The site on this bacterial thioesterase domain-containing protein posed a mixed chemical problem: a binder had to cover a nonpolar helical patch, satisfy an acidic loop beside it, and accommodate both charged and nonpolar side chains on the neighbouring strands. All structures and outcomes here came from computation, not experiment.

The target sequence was: MNANEMGKGTLLEVLGIEITEIGHGRVVATMPVDHRTHQPFGLLHGGASVALAETVASLGAYALVDQDTESVAGLEINANHVRPVRSGTVTATGTVLHRGRTTMVWDIRIVDDQQRLVCVSRCTIAIIKKS

The starting antibody Fv was: VH: QVQLQQSGPGLVKPSGTLSLTCAVSGASASVGGILSWVRQSPGRGLEWIGGIIIKLSTNYSPSLKSRVTMSVDQPKNQFSLHLTSVTAADTAVYYCARFTSSGEYWGQGTLVTVSS VL: DIQLTQSPSSLSVSVGDRVTITCRASQAIDNVLAWYQQKPGKAPKLLLYAASLLQSGVPSRFSGSGSGTDFTLTISSLQPEDFATYYCQHQYSTYFFGGGTKVEIK

Folding the sequences together gives this model.
């Protein structure tokens, strides 16, 4: 089983999010720009970009923690949408910027098919000890 | 405390299959985190072979991808490496490892020699 | 493939010295670079990931910087246990190690 199999029956499937890489402090994923992710005027929905960014940050943080003793949860996300997109595919790359005892901060950059910046995002992830 | 104990033969014939197992032990240890295999030879230095995050991903070094399989046995708290069609170039010390942001654990290393 | 070139290949230094090791990638790799320490006969030890983040249990005298193609590992005041070989590694598209930098006693 892989991350994309875990995404079946979830928001990831609804939005067409595909995980293409999970490493030690880096995650890459794609999302289509089509009817699944459009806002009412036919542009990529800013909220869909944020869902992609949160997915990338959450999976990356999960990969970094000891899953037996720790879990992760999104605490805060912010984003600036700097380029409209009407079609094609966007790619998110998340990299960890900070790791403390109880939180991580992730940087997420989303680009279009021509590698132009579409969205910049920061996500804070809580690290939660299991009892 | 968490410990990784490697096992498997140290001598493999050319064209054969290299098979190593890494057992994770400790009071509360389980097979979690990023589970990796790394090897080292004088001619090529350190080389990452592959890594597994249970239920999320399995990634292999591109140069070894056609010959390598890694697997996890969660009930036994073990993960394994299989490398097929070995040659003398695969002679190396093989290490298993488990990485998390809160801890890093390595096996003791296994010298595997590929020789007739 | 993205190649990593470490420099210098070896260093002769004294306890207390500030040590700087560089790693240059043949193409930009964002911050996707790790540093490892290895002593003879021992497994490598992860020091830093994401260019600058310390792995748990690594002393604060180790620091890392850089992004893109040029990366630096710094030991602010070398301790006796820091004599070792240091490797960089990227996980941007392949998982290649640099050739290593041996830090040895002067």
């Amino acid at each position: 089983m892989n991350a994309n199999e875990m995404g079946k029956g979830t928001l990831l499937e609804v939005l067409g999010i595909e995980i293409t890489e999970i490493g030690h402090g880096r995650v890459v994923a794609t999302m289509p720009v089509d009817h699944r992710t459009h806002q009412p005027f036919g542009l990529l929905h800013g909220g869909a970009s944020v869902a992609l960014a949160e997915t990338v940050a959450s999976l990356g943080a999960y990969a970094l923690v000891d899953q037996d003793t720790e879990s992760v949860a999104g605490l805060e996300i912010n984003a600036n949408h700097v380029r409209p997109v009407r079609s094609g595919t966007v790619t998110a790359t998340g990299t960890v910027l900070h790791r403390g005892r109880t939180t991580m901060v992730w940087d997420i950059r989303i680009v279009d098919d021509q590698q132009r910046l579409v969205c910049v995002s920061r996500c804070t992830i809580a690290i939660i000890k299991k009892s | 405390q968490v410990q990784l104990q490697q096992s498997g033969p140290g001598l493999v014939k050319p064209s054969g299959t290299l098979s190593l197992t890494c057992a994770v032990s400790g009071a509360s240890a389980s097979v979690g985190g990023i589970l990796s295999w790394v090897r080292q030879s004088p001619g090529r230095g350190l080389e990452w072979i592959g890594g597994i995050i249970i239920k999320l991903s399995t990634n292999y070094s591109p140069s070894l991808k056609s010959r390598v399989t890694m697997s996890v046995d969660q009930p036994k708290n073990q993960f394994s490496l299989h490398l097929t069609s070995v040659t003398a170039a695969d002679t190396a010390v093989y290490y298993c490892a488990r990485f998390t942001s809160s801890g890093e654990y390595w096996g003791q290393g296994t010298l595997v020699t590929v020789s007739s | 493939d993205i190649q990593l070139t470490q420099s210098p290949s070896s260093l002769s230094v004294s306890v207390g010295d500030r040590v700087t090791i560089t790693c240059r990638a043949s193409q930009a790799i964002d911050n996707v670079l790790a540093w490892y320490q290895q002593k003879p006969g021992k497994a490598p030890k992860l020091l830093l990931y994401a260019a600058s983040l310390l792995q748990s249990g690594v002393p604060s005298r180790f620091s890392g910087s850089g992004s893109g193609t040029d990366f630096t590992l710094t030991i602010s005041s070398l301790q006796p246990e820091d004599f070792a070989t240091y490797y960089c590694q990227h996980q941007y598209s392949t998982y290649f190690f640099g050739g290593g930098t041996k830090v040895e006693i002067k």

Numbering runs sequentially along each chain, and residues without a heavy-chain or light-chain label are the target's. Initially, the heavy chain covered the patch around Met6, Ile22, Tyr62 and Ala63 and the loop from Asp66 to Asp68, while the light chain met His24, Arg26 and the strand from Thr95 to His98. A script chose substitutions, always applying them to the best design so far.

The first variant was heavy-chain L56Q+S101W+S102N. Heavy-chain Leu56 had packed against Ala3, Met6 and Tyr62, heavy-chain Ser101 had hydrogen-bonded to the Leu64 backbone, and heavy-chain Ser102 had grazed Asp66 and Glu70. Predicted binding was much weaker, and no reliable pose emerged. A polar amide on the nonpolar patch and an indole at a close backbone contact were both plausible causes.

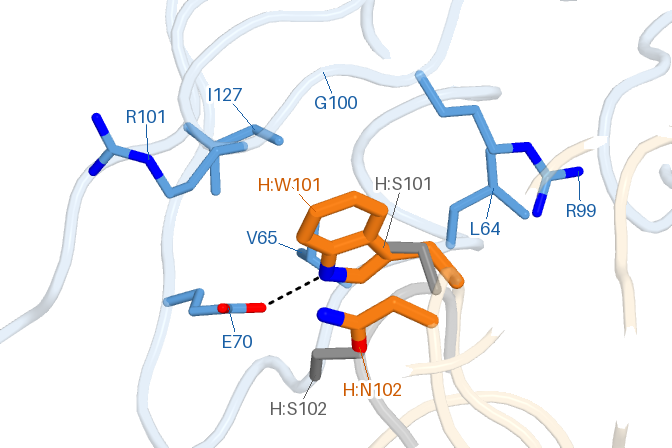
Heavy-chain S101W+S102N near Leu64, Glu70 and Arg99, with old side chains gray, new ones orange and target residues blue. In every panel, a dashed line is a polar contact in that particular model; some don't hold up in repeat predictions, and the text doesn't count them.

Next came heavy-chain S57L+R98Y+S101D+S102R. It altered the same two serines, plus heavy-chain Ser57, which had brushed Asn2 and Ile22, and heavy-chain Arg98, which had formed salt bridges with Asp66 and Asp68. The modelled interface deteriorated sharply, leaving the placement uncertain. Removing that arginine while introducing an aspartate near an acidic loop probably spoiled the charge match.

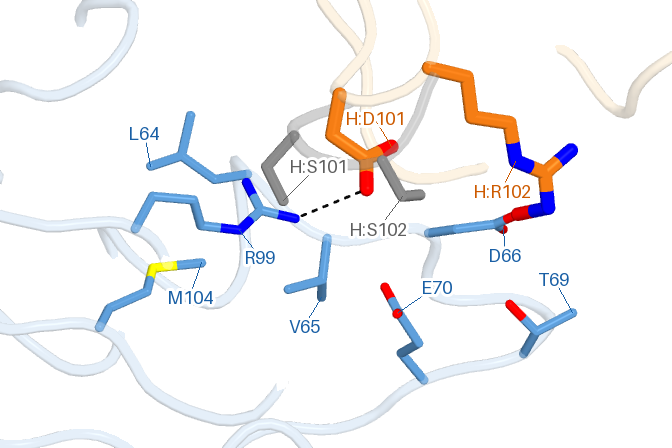
Heavy-chain S101D+S102R beside Leu64, Asp66, Glu70 and Arg99.

Heavy-chain V31I+L56Y was combined with light-chain L54D. Heavy-chain Val31 had only skimmed Asp68, heavy-chain Leu56 had sat on the nonpolar patch, and light-chain Leu54 had made no steady contact. By the model, this variant was far less likely to bind, and it found no dependable pose. Tyrosine may have been too bulky for the patch, though the new aspartate could also have disturbed its own loop.

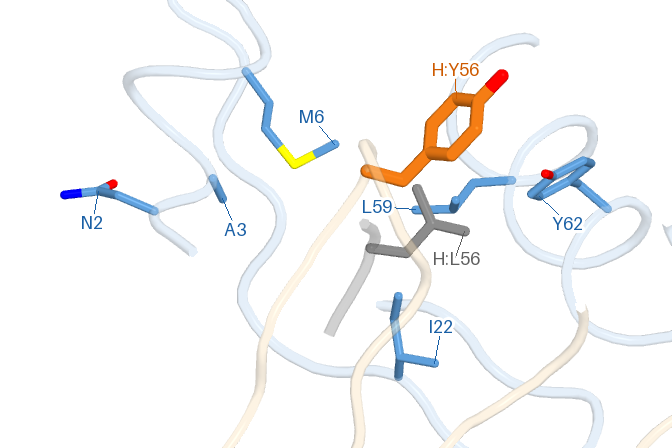
Heavy-chain L56Y among Ala3, Met6, Ile22, Leu59 and Tyr62.

Heavy-chain I54Y and light-chain S93K replaced two residues with no consistent target contact. The modelled interface improved, and both were carried forward. The tyrosine packed against Gln67 and the lysine against Glu21, where a positive charge should be welcome. Longer side chains apparently extended the interface at two edges, although their contributions could not be separated.

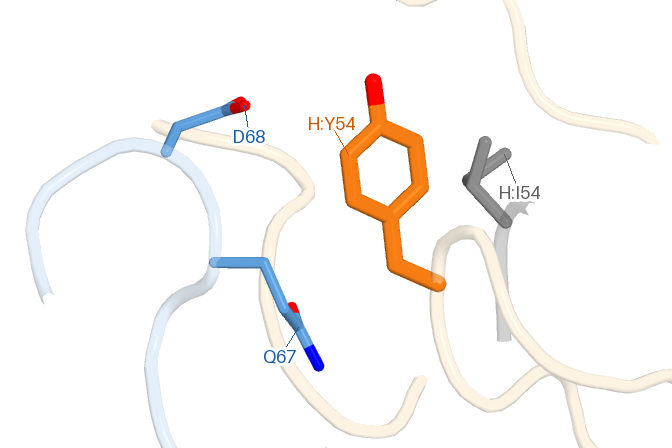
Heavy-chain I54Y beside Gln67 and Asp68.

In light-chain L53I+Y92G, the leucine had rested on Leu97 and His98, and the tyrosine had packed against and hydrogen-bonded to Arg26. The variant was inferior by the score. Isoleucine kept the strand contacts and added Val96, whereas glycine barely reached Arg26, and heavy-chain Ile53 lost Gly23 and Ala63. The lost packing may have mattered, but neither substitution could be blamed alone.

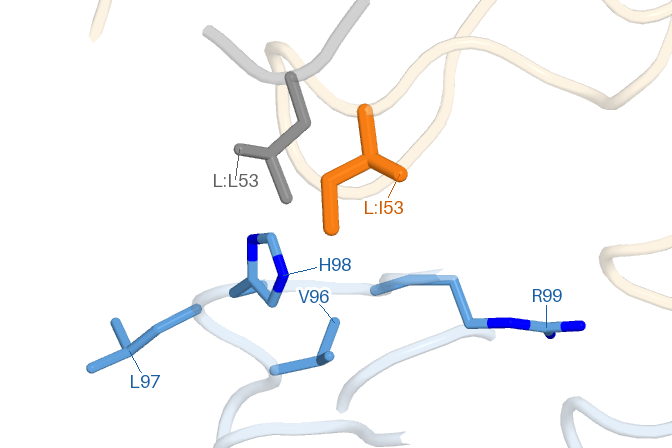
Light-chain L53I against Val96, Leu97, His98 and Arg99.

Heavy-chain I34Y+Y54L+T100S came with light-chain K93S. The original residues had packed, respectively, against His24, Gln67, Asp66 and Glu21. Predicted binding was weaker. Only the Asp66 contact survived intact among these, and light-chain Asp30 also lost a salt bridge to Arg26. Contacts thinning in several places at once seemed the likeliest reason.

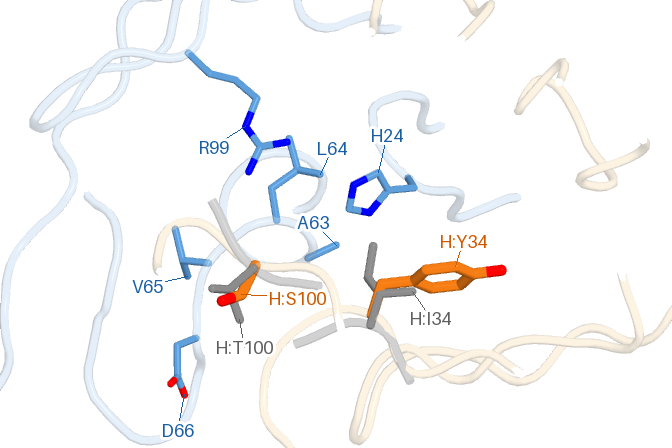
Heavy-chain T100S+I34Y near His24, Ala63, Leu64 and Asp66.

Heavy-chain K55L was paired with light-chain L53Q. The lysine had lain loosely near Met1, Met6, Tyr62 and Asp68, and the leucine against Leu97 and His98. This variant proved far inferior by the score and could not be placed with confidence. It may have suffered from losing both a positive charge near the acidic loop and a nonpolar partner for the strand.

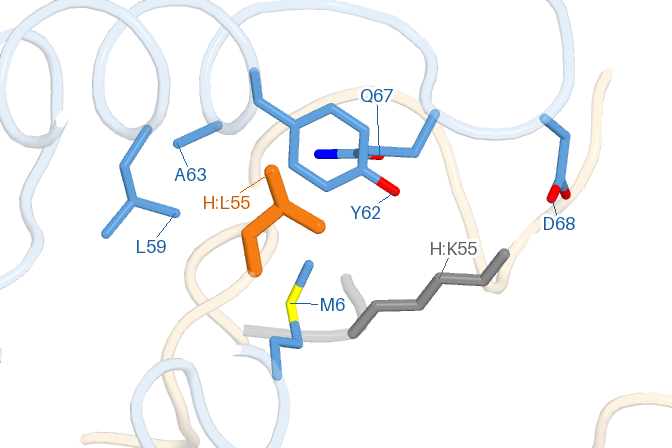
Heavy-chain K55L, overlaid on the earlier pose, near Met6, Tyr62 and Asp68.

Heavy-chain K55E+L56I+F99L with light-chain L53I revisited those two positions. It also changed heavy-chain Leu56, by then nestled among Met6, Ile22, Leu59, Tyr62 and Ala63, and heavy-chain Phe99, which had packed on His24. The modelled interface deteriorated. The glutamate met Met1 and the light-chain isoleucine spanned Val96 to Arg99, but the heavy-chain isoleucine covered less of the patch and the new leucine scarcely reached His24. Looser packing, or an acid near the acidic loop, could explain the decline.

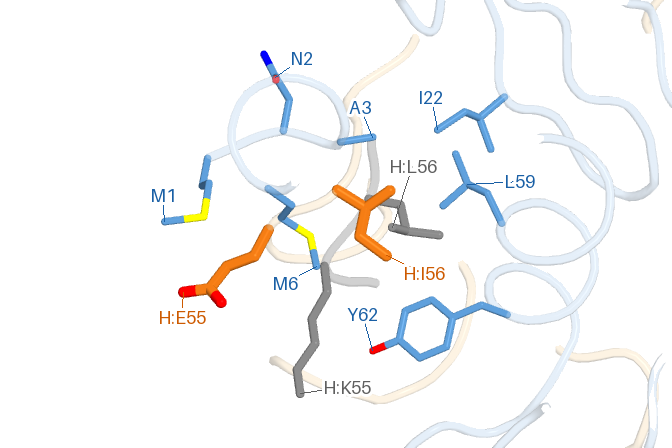
Heavy-chain L56I+K55E near Met1, Ala3, Ile22 and Tyr62.

Another variant joined heavy-chain L56N to light-chain Y92Q+Y95H. The leucine had filled the nonpolar patch, light-chain Tyr92 had engaged Arg26, and light-chain Tyr95 had brushed Gly23 and His24. The model made it less likely to bind. The pose shifted, and the asparagine left the patch, only grazing Asn2. The glutamine packed on Arg26 without hydrogen bonds, and the histidine made only marginal contacts. A short amide was probably a poor match for such a greasy surface.

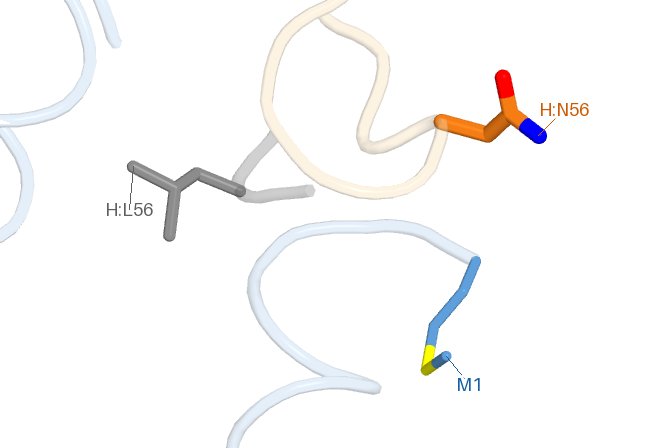
Heavy-chain L56N near Met1, with the old binder overlaid on the new pose.

Heavy-chain G32L+L56V+R98L+S101N changed a glycine that skirted the acidic loop, the leucine on the patch, the arginine paired with Asp66 and the serine whose backbone bonded to Leu64. Predicted binding became far weaker, with no trustworthy pose. Leucines offer nothing to carboxylates, and valine has less reach than leucine, so several causes were possible.

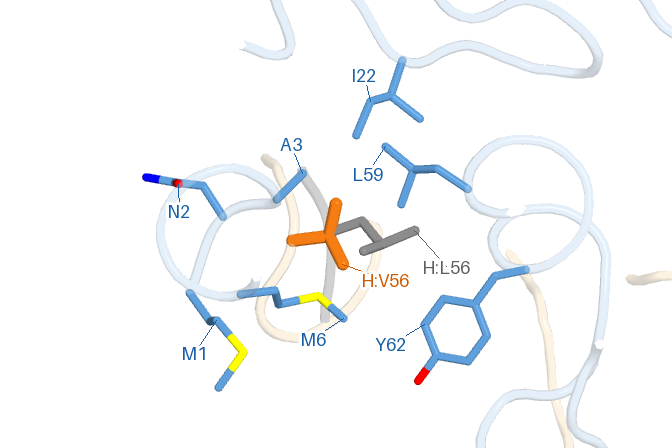
Heavy-chain L56V, overlaid on the earlier pose, among Met6, Ile22, Leu59 and Tyr62.

Heavy-chain G32S was then tried with light-chain V32T+Q55L+Y92G. The glycine had bordered the acidic loop, the valine and tyrosine had both contacted Arg26, and the glutamine had touched nothing consistently. The modelled interface improved greatly, and all four substitutions were kept. The serine hydrogen-bonded to Asp66 and packed on Gln67, the threonine stayed against Arg26, and the new leucine remained out of contact. Hydrogen bonds also appeared from the heavy-chain Leu56 backbone to Asn2 and from the light-chain Lys93 backbone to Glu21. A small hydroxyl suits an acidic loop and may have helped, but the credit belonged to the set. The new glycine again hardly touched Arg26, so the light-chain tyrosine was evidently dispensable in this setting.

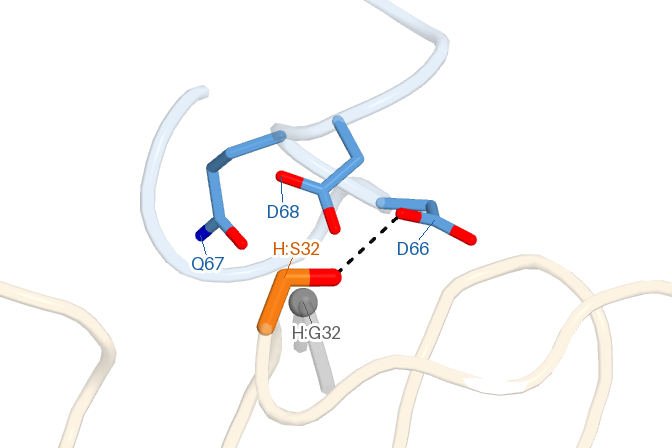
Heavy-chain G32S beside Asp66, Gln67 and Asp68.

Heavy-chain G33S+Y54F+S57T was accompanied by light-chain Q91Y. The glycine's backbone had hydrogen-bonded to Gln67, the tyrosine had packed on that same residue, the serine had grazed Met1, Asn2 and Ile22, and the glutamine had hydrogen-bonded to His24. The result was markedly inferior by the score. Both Gln67 contacts vanished, as did the glutamine's hydrogen bond, although the threonine packed on Ile22 and the new tyrosine on His24 and Gly25. The added packing apparently could not compensate for lost polar contacts.

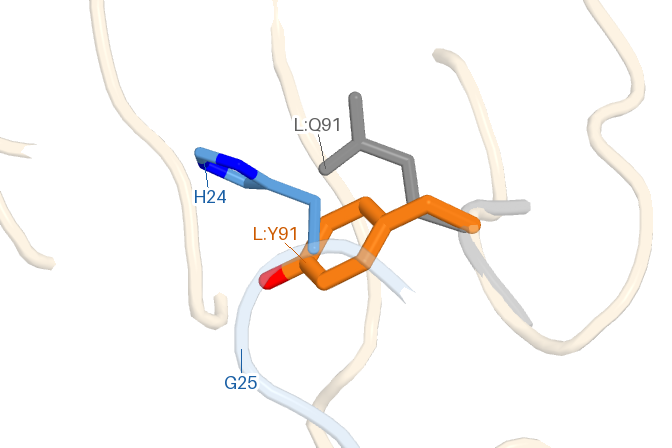
Light-chain Q91Y beside His24 and Gly25.

Heavy-chain Y54P+L56I with light-chain Q91S+K93S replaced residues that had contacted, in order, Gln67, the nonpolar patch, His24 and Glu21. Predicted binding was essentially unchanged, and the variant was not adopted. Proline lost Gln67, but isoleucine retained backbone bonds to Asn2 and Ala3 and packing on Met6, Leu59 and Tyr62. The serines still met His24 and Glu21, and light-chain Thr32 gained a hydrogen bond to Arg26. Preserved backbone bonds may have cushioned the changes, and none of the four old side chains appeared indispensable.

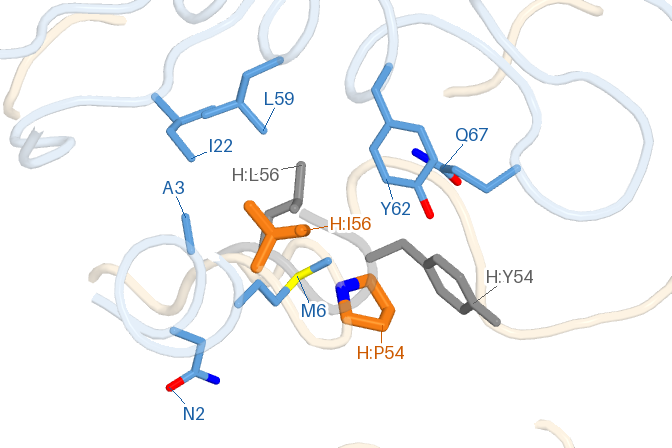
Heavy-chain L56I+Y54P near Met6, Leu59, Tyr62 and Gln67.

Heavy-chain S32T+N59H was combined with light-chain L53P+Y95F. The serine had bonded to Asp66, the asparagine had brushed Ile22, the leucine had covered Val96 to His98, and the tyrosine had bonded to the His24 backbone. By the model, the variant was much less likely to bind. Threonine kept the Asp66 bond and histidine remained peripheral. Proline, however, barely reached Leu97, phenylalanine lacked the hydroxyl for His24, and light-chain Asn31 lost its bond to Val96. The damage therefore probably lay mainly in the light chain.

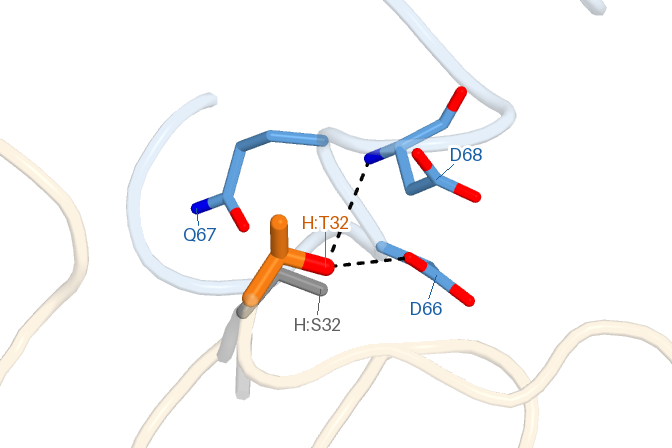
Heavy-chain S32T beside Asp66, Gln67 and Asp68.

Heavy-chain A29G was tried with light-chain D30S+T94Y. Only the aspartate had a steady target contact, a salt bridge with Arg26. Predicted binding was stronger, and all three substitutions were retained. The serine hydrogen-bonded to Arg26, which also gained bonds from light-chain Thr32 and the light-chain Ile29 backbone. Several neutral partners may have suited this arginine better than the salt bridge did, although the glycine and tyrosine, both out of contact, could have acted indirectly.

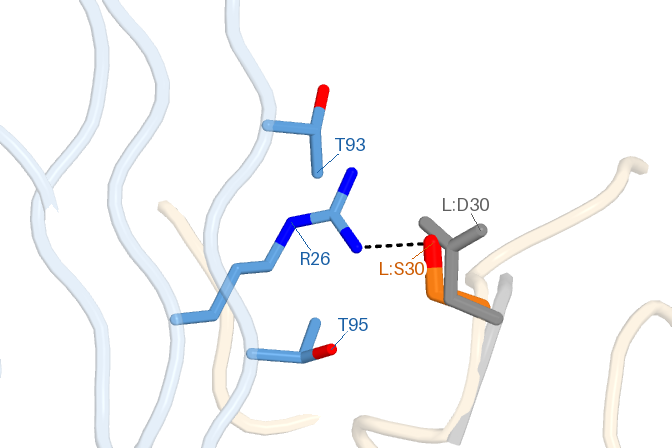
Light-chain D30S near Arg26, Thr93 and Thr95.

That design was the best overall, far superior to the start by the score and with a confidently predicted interface. It carried heavy-chain A29G+G32S+I54Y and light-chain D30S+V32T+Q55L+Y92G+S93K+T94Y.

Its sequence was: VH: QVQLQQSGPGLVKPSGTLSLTCAVSGASGSVSGILSWVRQSPGRGLEWIGGIIYKLSTNYSPSLKSRVTMSVDQPKNQFSLHLTSVTAADTAVYYCARFTSSGEYWGQGTLVTVSS VL: DIQLTQSPSSLSVSVGDRVTITCRASQAISNTLAWYQQKPGKAPKLLLYAASLLLSGVPSRFSGSGSGTDFTLTISSLQPEDFATYYCQHQGKYYFFGGGTKVEIK

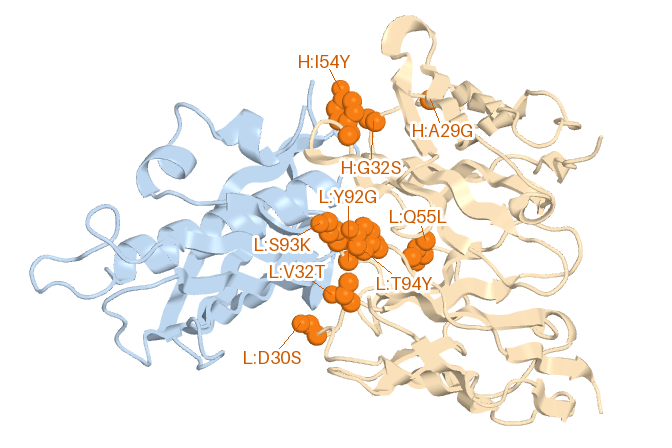
The final complex, with the target pale blue, the binder pale orange and side chains differing from the start as orange spheres.

No substitution was tested alone, so the lessons remained inferences. On the helical patch, the predictions favored aliphatic side chains at heavy-chain 53 and 56, with leucine at 56 and isoleucine sometimes tolerated there. At the acidic loop they favored heavy-chain Arg98 for Asp66, heavy-chain Ser30 and Ser32, which both finally bonded to Asp68, and heavy-chain Gly33 for Gln67. Heavy-chain Ser101 supplied a small residue bonding to the Leu64 backbone. Across the strands, they favored light-chain Leu53 on Val96 to His98, small hydroxyls at light-chain 30 and 32 for Arg26, and light-chain Gln91 and Tyr95 around His24. They disfavored variants with polar, aromatic or shorter residues at heavy-chain 56, larger ones at heavy-chain 101, no positive charge at heavy-chain 55 or 98, or glutamine or proline at light-chain 53.